A lone phenylalanine stands out in this site on the anti-anti-sigma factor from a Gammaproteobacteria bacterium, set in a mostly helical surface that mixes hydrophobic and charged side chains. Every structure and effect described here is a prediction, with no binding measurements behind it.

Target sequence: MTGRILHKVVDASHVLKPVGDVRVTQGPILNQFLQHLNEIDILKSVIVDLSDTECLDSTALGFLAKIAIATRSQFGFKPTLLFGHEDIHRVIASMGFDEIFVILKASNNGYADMAELVADQITEEGLHDQVLDAHKTLMQLNHRNFEAFRDLVCALEAQCPESAQKGLRATG

Starting minibinder, 74 residues: NLSGLSIKELANLFLSFLASNNLSFREIISSIRDFEPIFLKHVRRKRDDGDDIDDDDVDAVIMMKLIFSLTHLF

Co-folded model of the target and the binder:
Amino acid sequence: MTGRILHKVVDASHVLKPVGDVRVTQGPILNQFLQHLNEIDILKSVIVDLSDTECLDSTALGFLAKIAIATRSQFGFKPTLLFGHEDIHRVIASMGFDEIFVILKASNNGYADMAELVADQITEEGLHDQVLDAHKTLMQLNHRNFEAFRDLVCALEAQCPESAQKGLRATG
Amino acid sequence: NLSGLSIKELANLFLSFLASNNLSFREIISSIRDFEPIFLKHVRRKRDDGDDIDDDDVDAVIMMKLIFSLTHLF
């Protein structure tokens, strides 16, 4: 099922609900939400509700991690991450998300009338940058993630125009 | 022949190949797509043969499946 990102604001609390196959193609939507956090004056909570999520890829996970890091950095609290299916719980635990989220099992109580988020079209270069950035974020969460993604990030950085401008060199 | 490699070793060999070959973004995605059936067949063979699959191998399967999901870009 093609993924959708649902959203609702209730009393300065943001509920973000990824539904279905949530992967790199939803990265621009997650990134747009991340940028929007910079414009919020008062934020009481952030809830990421994965109870109807069927699949995640590493890019989607990276953007969820970025949202948690930004929430903690800008507002001083950890967001909440709700899981429904045991397979999703195993994935988020394996990535070390317990360090940056309060992870809870979802109840049967959902929100009605959530809005679907959409994002502007993205170029291939922009997508490359988002994939790279998401994986760098996962790498910084812990040592196991650093080792797991270092080679993929190295490959992505060698061909990224922004990485080349930083003067980084691939050396043995 | 790949049959002597653990699941983790096969994953690491592939990722090292990506890091060493100066591939474009599209080439990286294409390489991941081509590798997926090879990797999953290896996982199935290890399970069918009753080989030891440790926590590191389980972690490698989880990580590679997340990476394989990237292939839906093109």

That phenylalanine is the target's F149. The binder's helix 3 lies against it and runs across the site, from target R144 at one end to target R23 at the other. Helix 2 covers a neighbouring patch around target V131 and L156, while helix 1 sits beside target D151 and C154. Each mutant is compared with the baseline, meaning the best design so far.

## Mutant 1: L18->K

L18->K, in the binder's helix 1, scores far below the starting design. The leucine only grazes target L152 and A155, and the lysine keeps just the light contact with A155. Further off, binder S69 gains a hydrogen bond to target R23 and binder L70 meets target V24, but these do not compensate. Since so little direct contact is lost, the leucine may matter mainly for how the binder's own helices fit together. L18 stays.

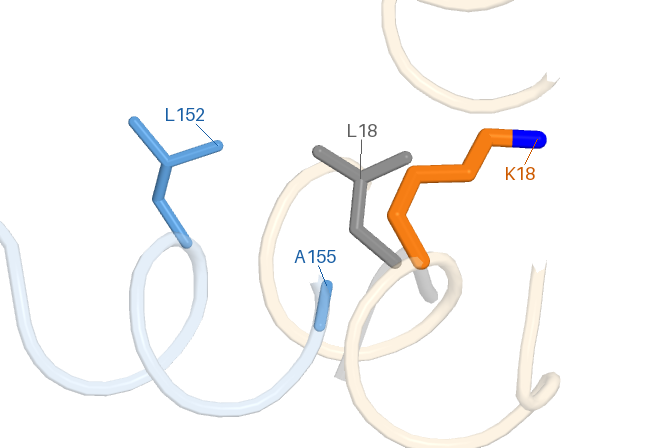
L18->K near target L152 and A155, with the old side chain in gray, the new one in orange and target residues in blue. Here and below, any dashes link polar atoms that lie close in one sampled model; the text follows the consensus of the predictions, so the two can differ.

## Mutant 2: L66->N

The predicted effect of L66->N, in helix 3, is strongly negative. The leucine rests against target D57 and S58 and reaches the target's hydrophobic L61, V91 and M95. Asparagine retains only S58. It probably gives up the hydrophobic contacts while still occupying space with an amide that is costly to take out of water. The baseline is unchanged.

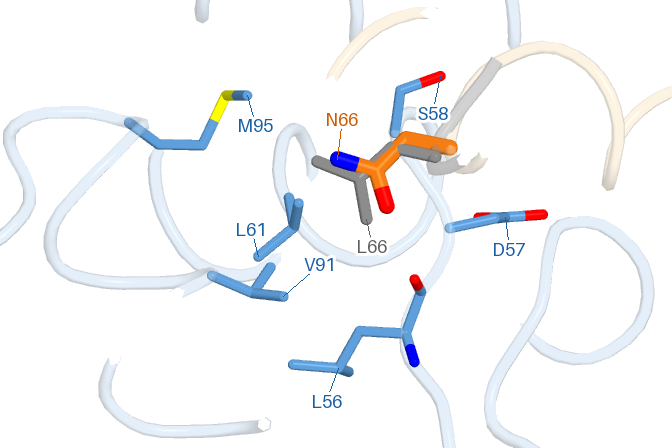
L66->N with target D57, S58, L61, V91 and M95.

## Mutant 3: L66->A

L66->A is predicted to boost binding, and it becomes the baseline. Alanine also loses target L61, V91 and M95, but it sits against target S58, and the two backbones now form a hydrogen bond. Binder D59 gains a hydrogen bond to target S94, and binder L70 picks up target V24. A reasonable reading is that a small side chain lets helix 3 settle closer, which is worth more than the leucine's contacts.

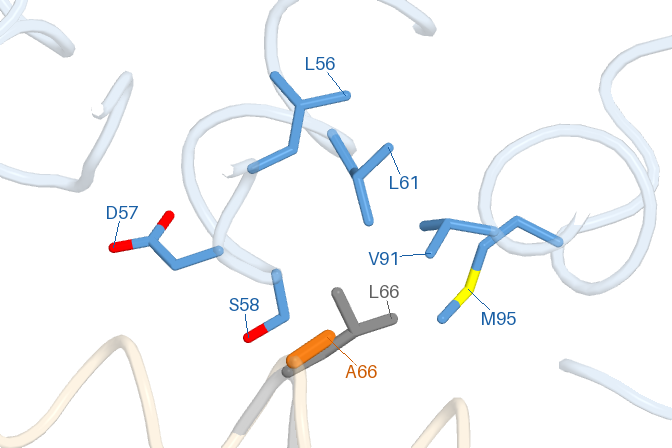
L66->A with target D57, S58, L61, V91 and M95.

## Mutant 4: L15->A and F25->K

Combining L15->A in helix 1 with F25->K in helix 2 gives a design that is far inferior by the score. In the baseline, binder L15 brushes target A148 and D151, while binder F25 nestles among target E124, H128, V131 and L156. The mutant cannot be placed reliably on the target, so its contacts are unknown. Losing the ring is a plausible cause, but the two changes cannot be separated here. Neither is kept.

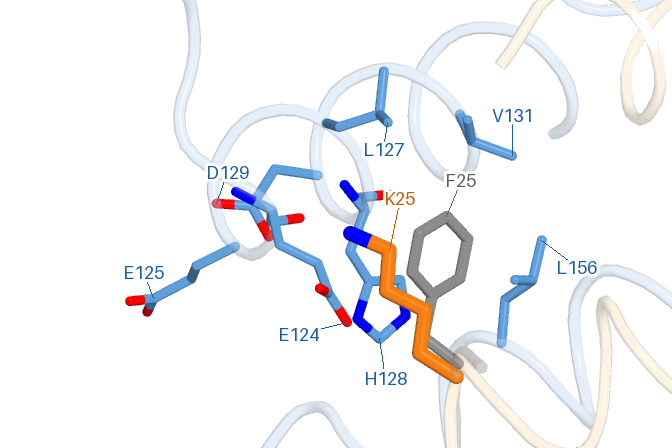
F25->K, with the mutant laid onto the earlier design's pose, near target E124, H128, V131 and L156.

## Mutant 5: R26->Y and S69->G

With R26->Y in helix 2 and S69->G in helix 3, the design scores above the baseline, and both changes carry forward. The contacts do not explain why. The arginine's salt bridge to target E124 gives way to a glancing tyrosine contact. The serine lies against target D57 and has a backbone hydrogen bond to target R23, whereas glycine only skims target R23, V24 and D57. Binder D59 also loses its bond to target S94. Neither change can be credited on its own.

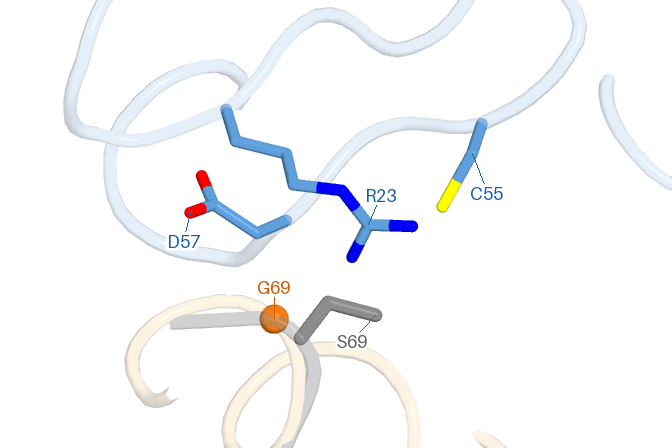
S69->G beside target R23, C55 and D57.

## Mutant 6: S16->K

S16->K, in helix 1, scores about level with the baseline and is not kept. The serine hardly reaches target D151, while the lysine forms a salt bridge with it. Salt bridges exposed to water often yield little, because both charges are already well solvated and a flexible side chain must be held still. That may be the case here.

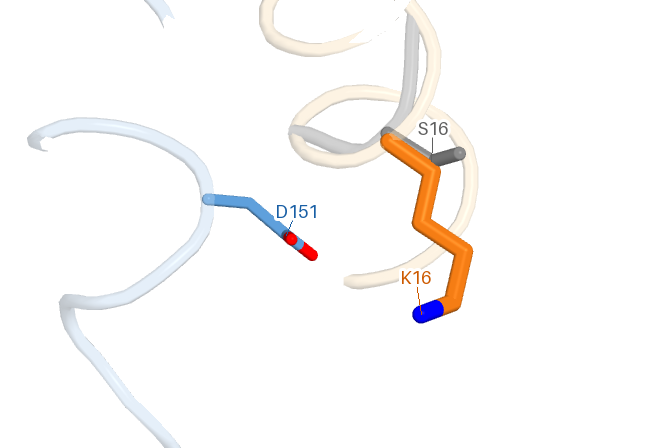
S16->K next to target D151.

## Mutant 7: F25->N

F25->N is predicted to diminish binding sharply. In the current baseline, the ring fits against target L127, H128, V131 and L156, and asparagine manages only faint contact with H128 and L156. Helix 3 is affected too: binder L70 leaves target V24, and binder H72 loses its hydrogen bond to target R23. This single change suggests that the ring is a hydrophobic anchor that helps position the rest of the binder. F25 stays.

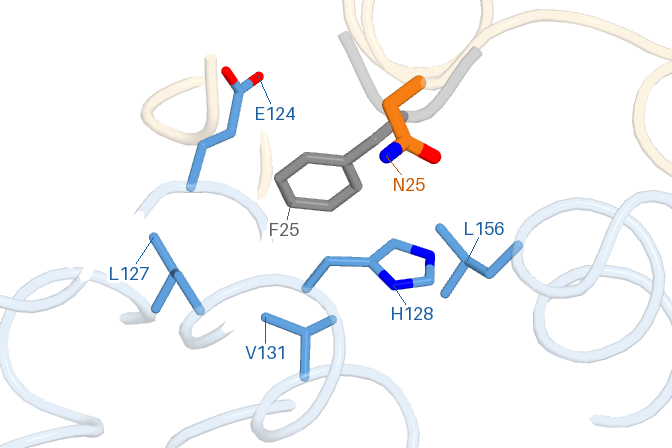
F25->N among target L127, H128, V131 and L156.

## Mutant 8: D59->E and H72->E

The predicted effect of D59->E plus H72->E, both in helix 3, is neutral. Binder E59 preserves the salt bridge to target R144 and adds a hydrogen bond to target S94. Binder E72 still lies against target R23, but now also contacts target T25 and moves its hydrogen bond there. Binder L70 gains target V131. These polar positions appear tolerant, although opposing effects could be cancelling. The baseline stands.

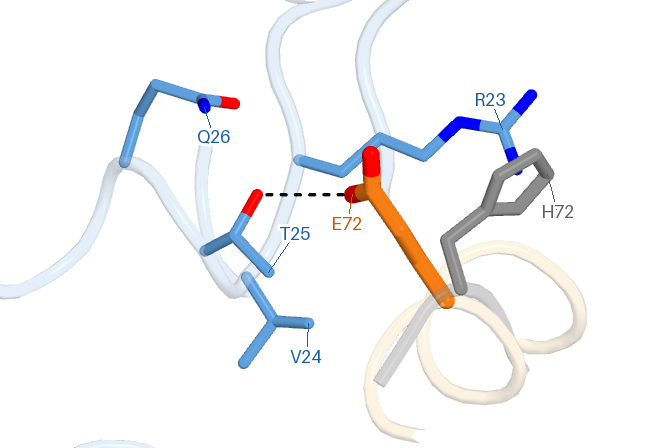
H72->E with target R23, V24, T25 and Q26.

## Mutant 9: L23->F and A66->S

Pairing L23->F, in the loop after helix 1, with A66->S leaves the score about where it was. Binder L23 lightly touches target A155 and Q159, and phenylalanine keeps only A155. Like alanine, binder S66 contacts target D57 and S58 and holds the bond between backbones, and it adds another backbone hydrogen bond to S58. Serine seems small enough to preserve the close approach despite being polar. Neither change is adopted.

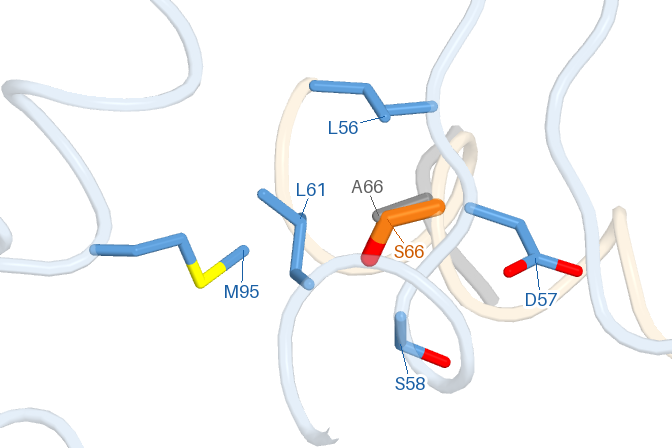
A66->S near target D57, S58, L61 and M95.

## Mutant 10: L23->F

On its own, L23->F is neither superior nor inferior by the score, so the baseline holds. Again, marginal contact with target A155 and Q159 becomes marginal contact with A155 alone, and the larger side chain apparently finds nothing to fill. This also implies that A66->S is roughly neutral in the previous mutant.

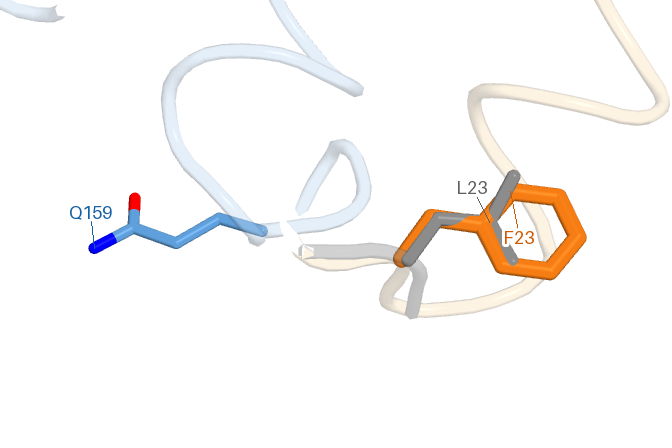
L23->F beside target Q159.

## Mutant 11: L18->F and F25->Q

Together, L18->F and F25->Q score far below the baseline and are dropped. No dependable arrangement of the complex emerges, so there are no new contacts to compare. Glutamine is presumably a poor substitute for the ring against target L127, H128, V131 and L156. Extra bulk at binder position 18, close to target L152 and A155, could contribute as well.

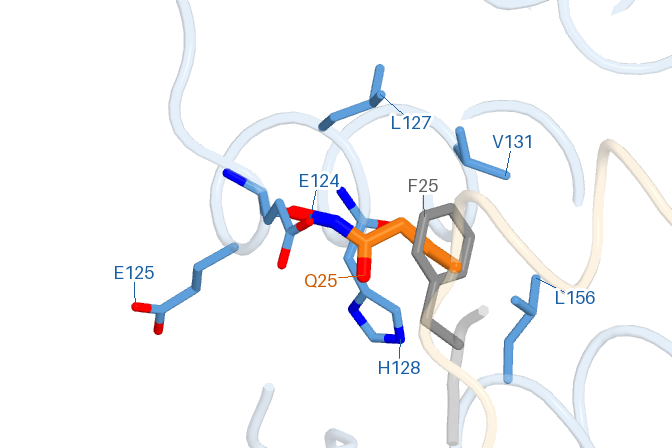
F25->Q with target L127, H128, V131 and L156.

## Mutant 12: L70->M

L70->M, in helix 3, is predicted to leave binding essentially unchanged. Methionine keeps the leucine's contacts with target V24 and H135 and extends to target D57 and V131. Binder D59 and G69 gain hydrogen bonds to target S94 and R23, respectively. Meanwhile binder H72 loses its packing against target R23, and binder L73 trades target L127 for R23. The gains and losses may simply balance, and L70 stays.

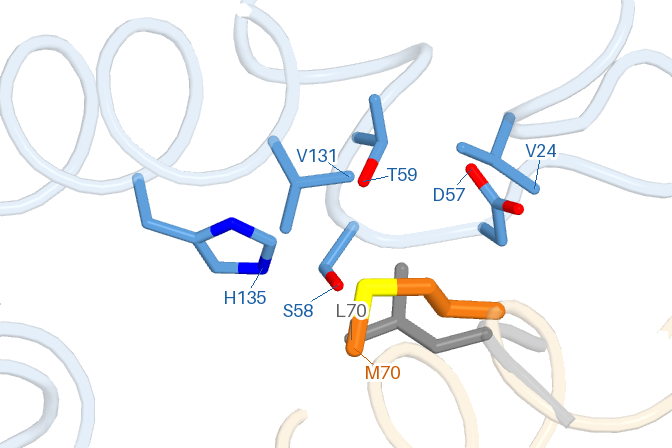
L70->M among target V24, D57, V131 and H135.

## Mutant 13: F25->S and D59->W

For F25->S with D59->W, the predicted effect is large and negative. Binder S25 makes a backbone hydrogen bond to target Q159, but all of the ring's packing is gone. Binder W59 leans on target R144 and A148 and bonds to the backbone of target S94, at the cost of the salt bridge to R144. Either loss could matter, though the result agrees with F25->N. Both changes are discarded.

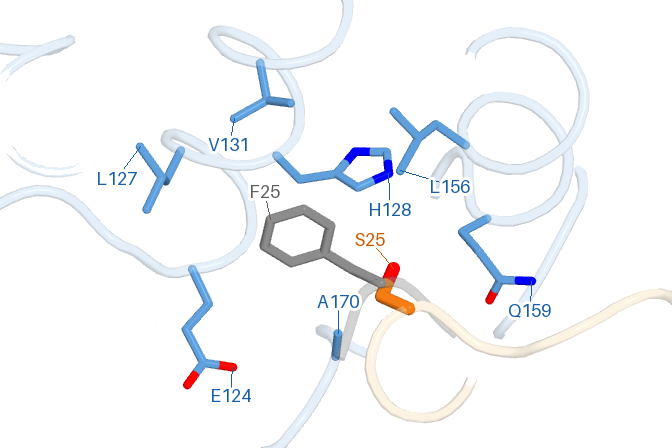
F25->S near target L127, H128, V131, L156 and Q159.

## Mutant 14: I67->Y

I67->Y, in helix 3, is far inferior by the score and is not kept. The contacts alone do not account for this: tyrosine meets target F149 and L152 just as isoleucine does, and adds a hydrogen bond to the backbone of target A148. Perhaps the long, rigid ring crowds a hydrophobic spot that isoleucine already fills.

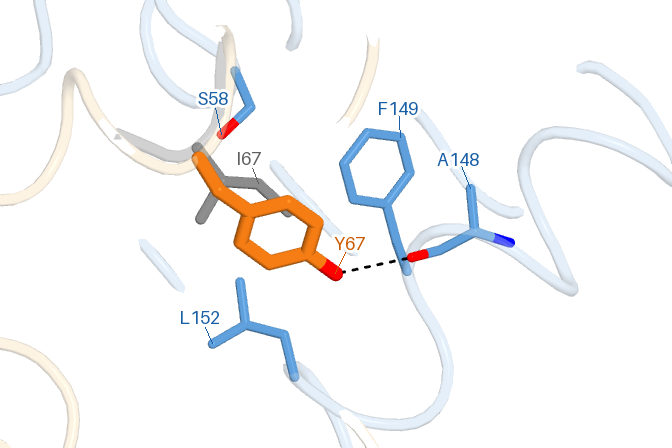
I67->Y with target S58, A148, F149 and L152.

## Mutant 15: L18->W

L18->W is predicted to diminish binding greatly. Tryptophan touches target L152 and A155 as lightly as leucine does, but binder A19 loses target C154 and binder L73 loses target V24. Such indirect losses suggest that the bulky ring shifts the binder's helices. Together with L18->K, this points to a structural role for the leucine, which is retained.

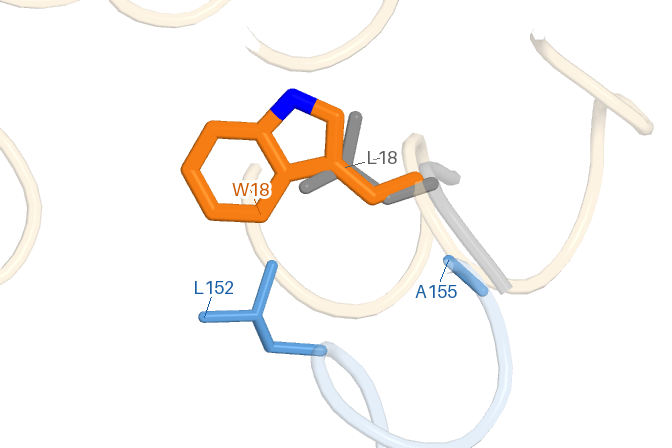
L18->W beside target L152 and A155.

## Mutant 16: M63->K

M63->K, in helix 3, scores above the baseline and is carried forward. Lysine preserves the methionine's packing against target A148 and F149, adds contact with target N145, and hydrogen bonds to target N145 and S94, including the S94 backbone. Its carbon chain seems to stand in for methionine while its amine reaches polar partners. The positive charge of target R144 is close by, but the binder's acidic residues may offset the repulsion, since D56 now joins D59 in a salt bridge to that arginine. Binder D59 also regains its bond to target S94, and binder L70 reaches target V131.

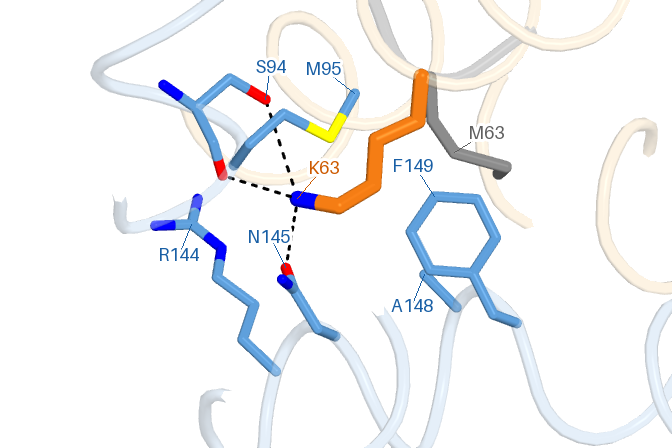
M63->K among target S94, R144, N145, A148 and F149.

## What this target wants

The best design overall is mutant 16, which carries R26->Y, M63->K, L66->A and S69->G. It scores far above the start, and its interface is predicted with confidence.

Final sequence: NLSGLSIKELANLFLSFLASNNLSFYEIISSIRDFEPIFLKHVRRKRDDGDDIDDDDVDAVIKMKAIFGLTHLF

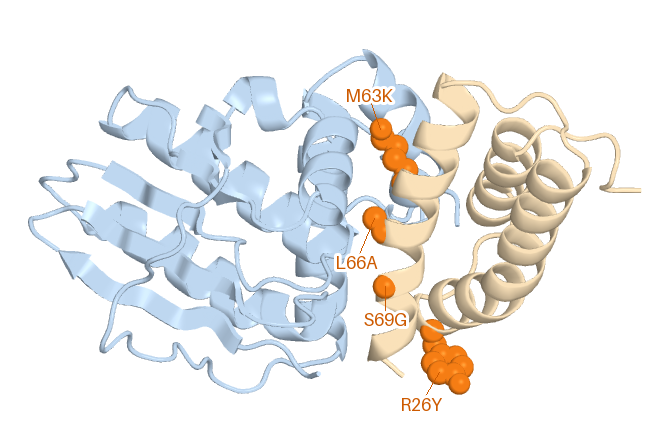
The whole final complex, with the target in pale blue, the binder in pale orange and the side chains that differ from the start as orange spheres.

The predictions favor hydrophobic contact from both helix 2 and helix 3. On helix 2, that means F25 against target H128, V131 and L156, supported by binder I28 on target A155 and L156. On helix 3, it means I67 against target F149 and L152, leucine or methionine at position 70 against target V24 and H135, and binder L73 against target V24 and L127.

At binder position 66, they favor a small residue, alanine or probably serine, that allows a backbone hydrogen bond with target S58. Lysine suits position 63, where it links target S94 and N145, alongside acidic residues at binder positions 56 and 59 facing target R144. Binder Y26 and G69 are supported only as a pair.

The things to avoid on the binder are polar replacements for F25, lysine or a bulky ring at 18, asparagine at 66 and tyrosine at 67. Extra contacts alone are a poor guide: the added salt bridge from binder position 16 brings no predicted gain in binding, while trimming the side chain at 66 does.